Target, a DUF4361 domain-containing protein from Bacteroidales: MKTMIKKAGYFLAMFALAACEPFDFEQEMGQKVICIISDNDLVYTGMHDLNQSESTGYISINCGGSLQIDRDVDVTLEYAPEVLQSYNKIKYDIDQSKYAKELPSKYYSIAQMGVTLKVGSPDTYNVMPIQVKPEGLSPDSIYLIPLRIKSVSAYSVNPDKSQVLYQIQMKNLYARTDEATIYNAAGKLQKEGESERDAAASQTFHPLTKNSFRIFAGIKGYEKNEEVIKKNGIIVTVNEDNSLTMKPYNADFIEVASINEEQPNYYGNYELADVYGGKKRQRFNFKYKYRFKGESKWEIVDMRSLRSVTLDQIDE

Starting minibinder: MSEELKRLIFEKHRLGQEYDEENERLARSGDSGERKRIIRKLHRLSEEIDRVSEQIKEARKRE

Every structure and outcome here is computed, and no binding has been measured.

## Mutant 1: R40Y

Arg40, on the binder's second helix, rests against target Ala200. With R40Y, predicted binding goes up, making this the running best. The tyrosine spreads over target Ala186, Ala199 and Ala200 and hydrogen bonds to the Ala199 backbone. Alanines leave a strand's surface low and open, which probably suits a broad ring.

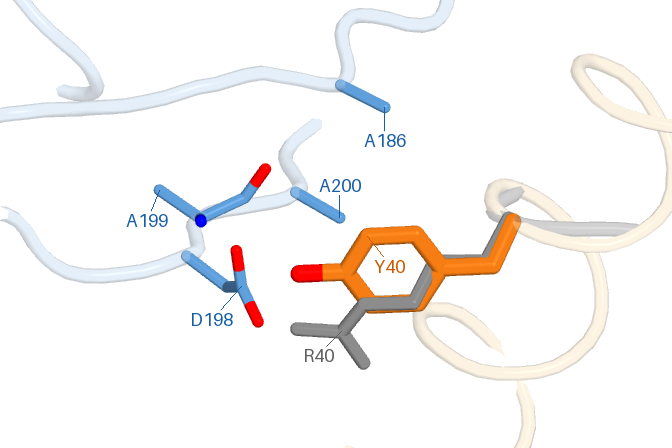
R40Y beside target Ala186, Asp198, Ala199 and Ala200, with the old side chain gray, the new one orange and target residues blue. Throughout, dashed lines are the polar contacts of just the one model drawn; the text follows the consensus of the predictions, so the two can differ.

## Mutant 2: N23Y, S46D

Asn23, on the first helix, hydrogen bonds to target Ser308, and Ser46, on the second, to target Arg281 and Arg283. Together the substitutions greatly boost predicted affinity, and both carry forward. Asp46 forms salt bridges with target Arg281, Arg283 and Arg304 and meets Leu306, while Tyr23 only grazes target Asn184 and Ser308. A carboxylate among arginines is the likelier explanation, though the pair is not separated here.

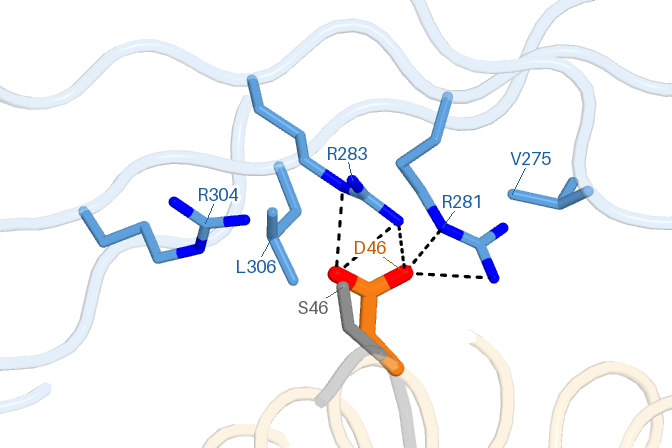
S46D with target Val275, Arg281, Arg283, Arg304 and Leu306.

## Mutant 3: L42I

Leu42, on the second helix, brushes target Asn184 and Leu306. L42I is likely a setback for binding. Isoleucine keeps only the faint Leu306 contact, and binder Tyr19 and Ile49 leave target Tyr276. Branching near the backbone may fit this helix less well.

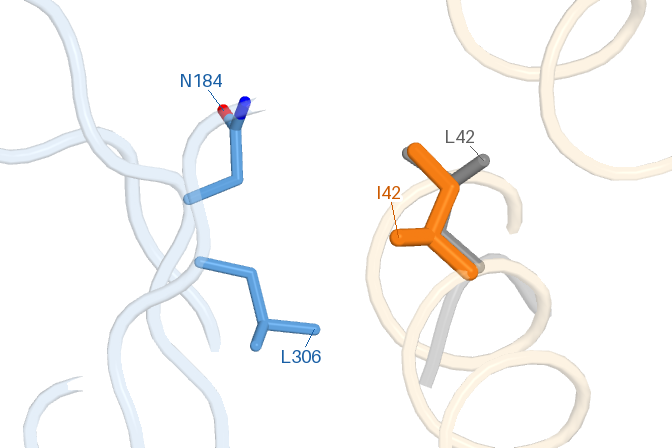
L42I with target Asn184 and Leu306.

## Mutant 4: Y19W, K36E, I39V

First-helix Tyr19 lies against target Tyr276 and Arg281. On the second helix, Lys36 touches target Ala200, and Ile39 covers Asn184, Ala200 and Ala201. This mutant is predicted to lower affinity. Trp19 gives up Tyr276 but reaches target Val275, Leu306 and Ser308; Glu36 scarcely meets Ala200, and Val39 loses Ala201. Thinner coverage of the alanines may outweigh the larger ring's gains.

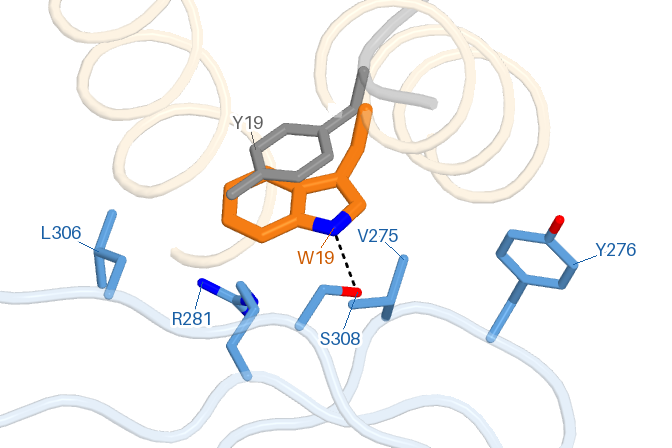
Y19W with target Val275, Tyr276, Arg281, Leu306 and Ser308.

## Mutant 5: Y19F, D20N, R35Q

Beside Tyr19 and its contacts with target Tyr276 and Arg281, binder Asp20 hydrogen bonds to Tyr276 and pairs with target Lys279. Second-helix Arg35 hydrogen bonds to target Ser202. With all three substituted, predicted binding goes down. Phe19 trades Tyr276 for Val275, Asn20 holds only the Tyr276 backbone, and Gln35 disengages. The lost polar links may contribute, but no single substitution can be blamed.

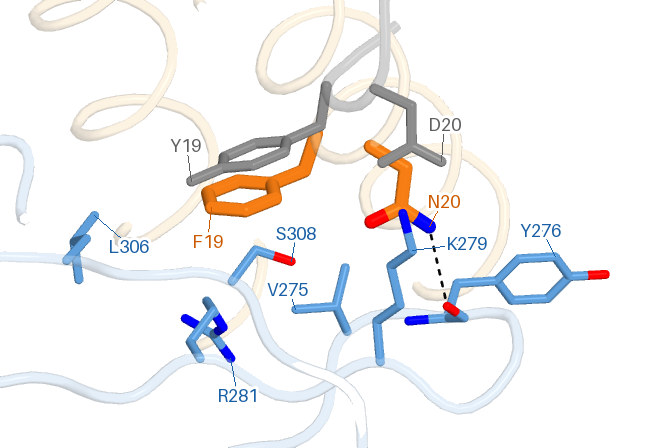
Y19F and D20N with target Val275, Tyr276, Lys279, Arg281, Leu306 and Ser308.

## Mutant 6: H43L

His43, midway along the second helix, hydrogen bonds to the backbone of target Asn184 and sits against Ala186, Arg304 and Leu306. H43L compromises computed affinity. Leucine retains the packing but cannot make the hydrogen bond, suggesting that filling this space is not enough.

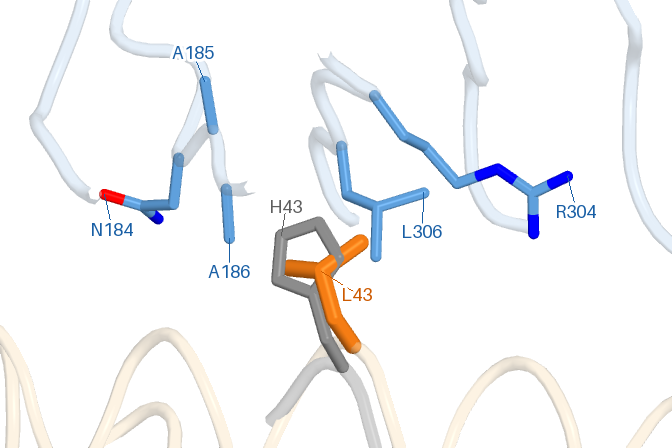
H43L with target Asn184, Ala185, Ala186, Arg304 and Leu306.

## Mutant 7: Y19P, D20Q, I39V

These substitutions replace Tyr19 and Asp20, which engage target Tyr276, Lys279 and Arg281, and Ile39, which covers target Asn184, Ala200 and Ala201. The combination is likely a major setback. No reliable bound arrangement emerges, so new contacts cannot be read. Proline lacks the amide hydrogen a helix needs and may disrupt the first helix, though it is not tested alone.

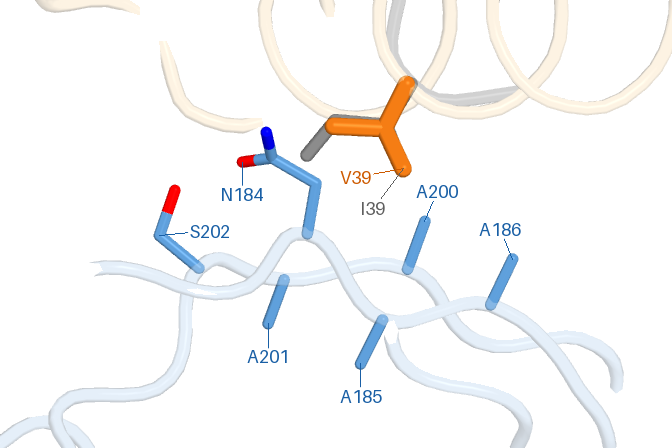
I39V, laid onto the earlier design's pose, with target Asn184, Ala185, Ala186, Ala200, Ala201 and Ser202.

## Mutant 8: D20E, L26T

Asp20 bonds to target Tyr276 and Lys279, while Leu26, further along the first helix, skims target Asn184. The mutant is modelled as affinity-lowering. Glu20 keeps the Lys279 salt bridge but exchanges Tyr276 for Val275 and Ser308, and Thr26 remains marginal. The longer acid may shift the helix, since binder Tyr19 also leaves Tyr276.

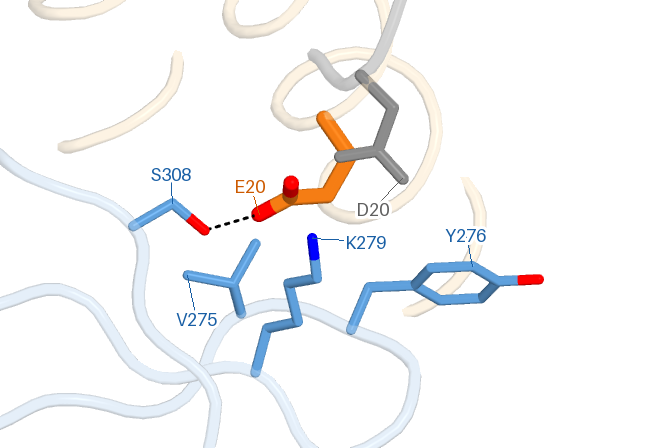
D20E with target Val275, Tyr276, Lys279 and Ser308.

## Mutant 9: D50P

Asp50, on the second helix, forms a salt bridge with target Arg283 but lies near the like-charged Glu271. With D50P, expected binding goes down. Proline hardly reaches Arg283. Losing the salt bridge, and perhaps straining the helix, apparently costs more than relieving the repulsion gains.

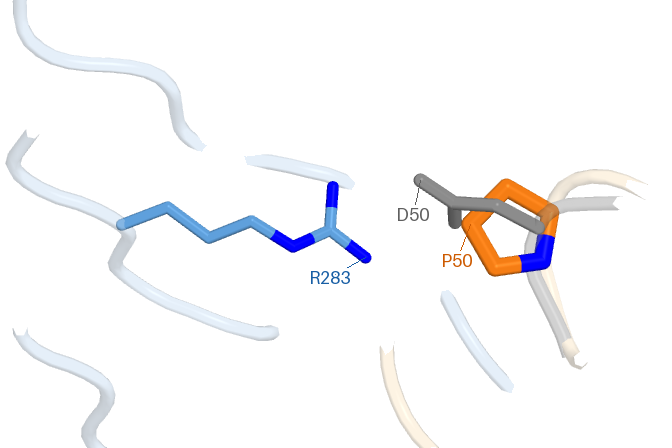
D50P with target Arg283.

## Mutant 10: D20E, D50H

Both aspartates pair with basic target residues, Asp20 with Lys279 and Asp50 with Arg283. Substituting them weakens predicted affinity. Glu20 again keeps Lys279 and turns from Tyr276 to Val275 and Ser308, while His50 only brushes target Glu271, Arg281 and Arg283. This fits a preference for an acid at position 50, although D20E may share the cost.

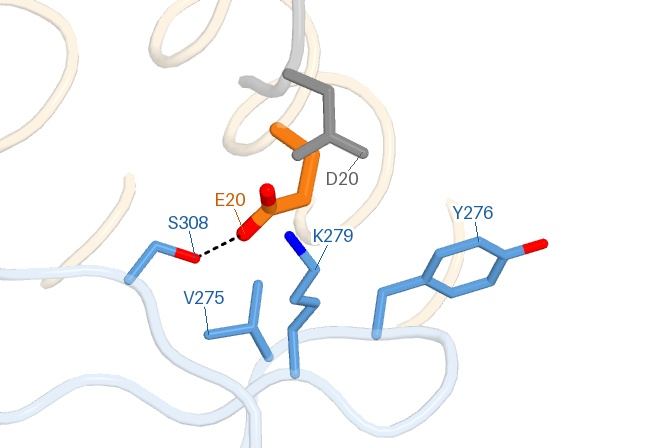
D20E with target Val275, Tyr276, Lys279 and Ser308.

## Mutant 11: Y23N, E48Q

Tyr23 lightly touches target Asn184 and Ser308, and second-helix Glu48 has no lasting contact. This pair is likely a step back for binding. Asn23 regains its hydrogen bond to Ser308 and Gln48 stays off the target, while binder Tyr19 and Ile49 lose target Tyr276. Tyr23 may matter more than its sparse contacts imply, though an indirect effect of E48Q is possible.

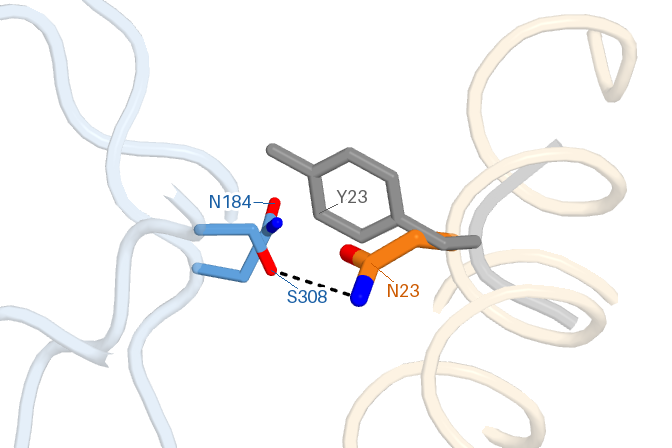
Y23N with target Asn184 and Ser308.

## Mutant 12: D46E

Asp46 bridges target Arg281, Arg283 and Arg304 and touches Leu306. D46E is predicted to be affinity-lowering. Glutamate holds Arg281, Arg283 and Leu306 but misses Arg304. With charge unchanged, the shorter aspartate seems to place its carboxylate better within the cluster.

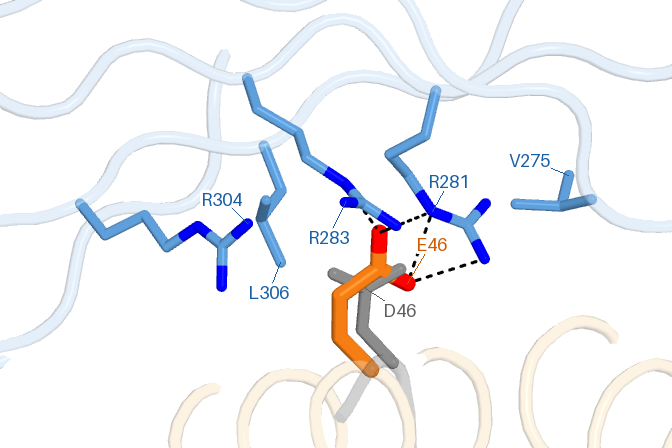
D46E with target Val275, Arg281, Arg283, Arg304 and Leu306.

## Mutant 13: L26M, K36R, D46P

Leu26 grazes target Asn184, Lys36 leans on target Ala200, and Asp46 sits in the target's arginine cluster. With these substitutions, predicted binding drops sharply. The binder adopts a different pose, where none of the new residues holds a contact. D46P is the prime suspect, removing the salt bridges and putting proline inside a helix, but it is not isolated.

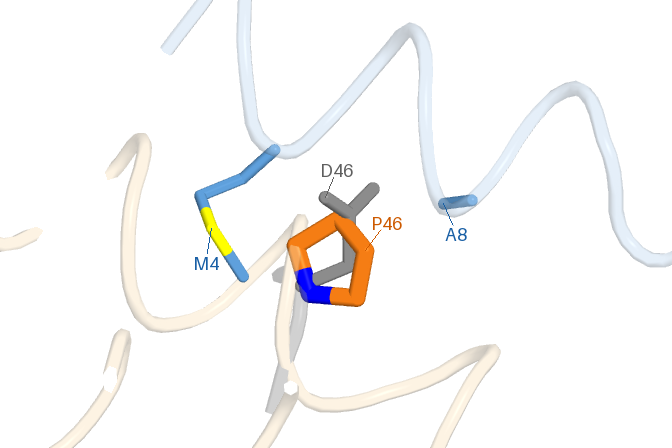
D46P, with the old binder laid onto the new pose, and target Met4 and Ala8.

## Mutant 14: K36L

Lys36 lies against target Ala200. K36L severely compromises computed affinity. Leucine still meets Ala200, while elsewhere binder Lys12 loses its hydrogen bond to target Val275, and binder Tyr19 and Ile49 leave target Tyr276. Similar shifts accompany milder losses, so the contacts do not explain the size of this one.

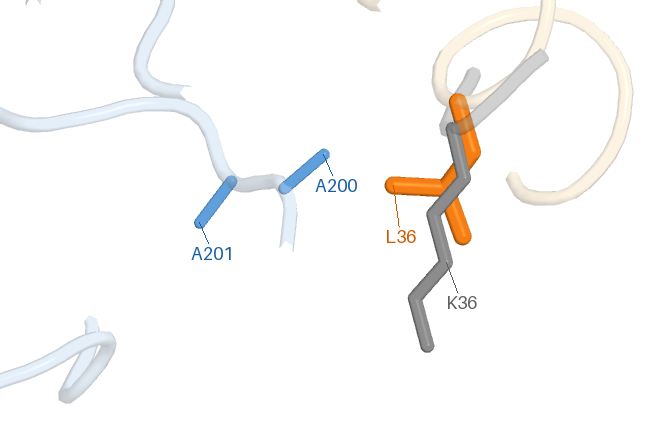
K36L with target Ala200 and Ala201.

## Mutant 15: H13K, L26A, S29T

In the running best, first-helix His13 and loop residue Ser29 make no consistent contact, and Leu26 skims target Asn184. This combination is likely an improvement, and all three substitutions are kept. Lys13 lies against target Tyr276, Ala26 stays marginal and Thr29 remains free. Binder Tyr23 now meets target Arg307 and hydrogen bonds to the Ser308 backbone, and Leu42 settles against target Asn184. The gain may come from this resettling, but cannot be assigned to one substitution. Lys12's bond to Val275 and Tyr19's contact with Tyr276 disappear here too, so their loss alone probably does not explain the earlier setbacks.

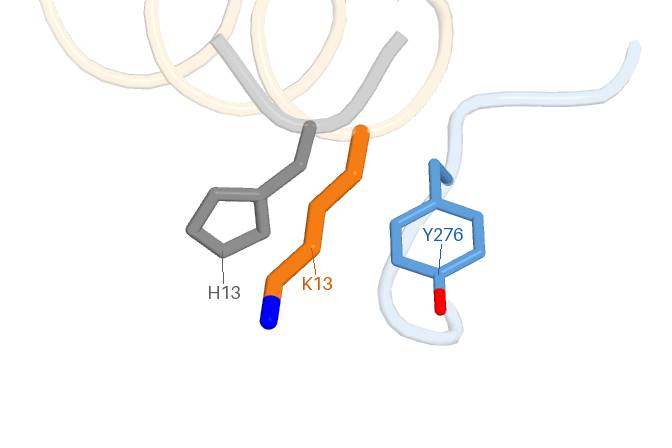
H13K with target Tyr276.

## What the target wants

The best design overall carries H13K, N23Y, L26A, S29T, R40Y and S46D. Its interface is modelled with confidence, and it is predicted to bind far better than the start.

Final sequence: MSEELKRLIFEKKRLGQEYDEEYERAARTGDSGERKRIIYKLHRLDEEIDRVSEQIKEARKRE

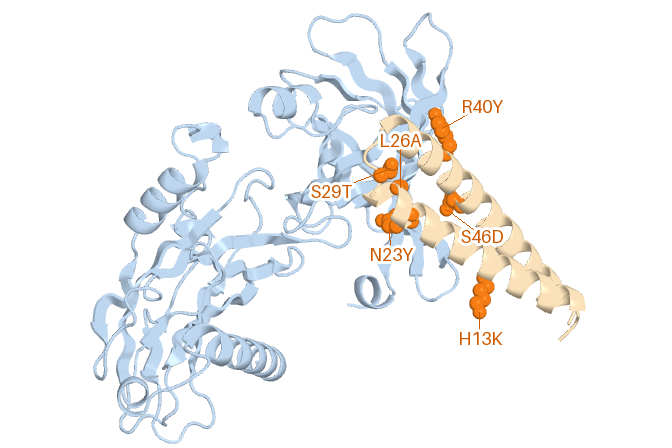
The final complex, with the target pale blue, the binder pale orange and side chains that differ from the start as orange spheres.

The predictions favor a second helix that matches two target surfaces. The arginine cluster of Arg281, Arg283 and Arg304 takes acids, specifically aspartate at binder position 46, supported by Asp50. The alanine-rich strands take broad packing with backbone hydrogen bonds, from binder Tyr40 and His43, flanked by Lys36, Ile39 and Leu42. On the first helix, the evidence comes from combined substitutions and favors Tyr19 against target Arg281, Tyr23 against Arg307 and Ser308, and Lys13 against Tyr276.

The predictions disfavor proline within either helix, a longer acid at 46, loss of the acid at 50, isoleucine at 42, and leucine at 43 or especially 36, even where it preserves the local packing.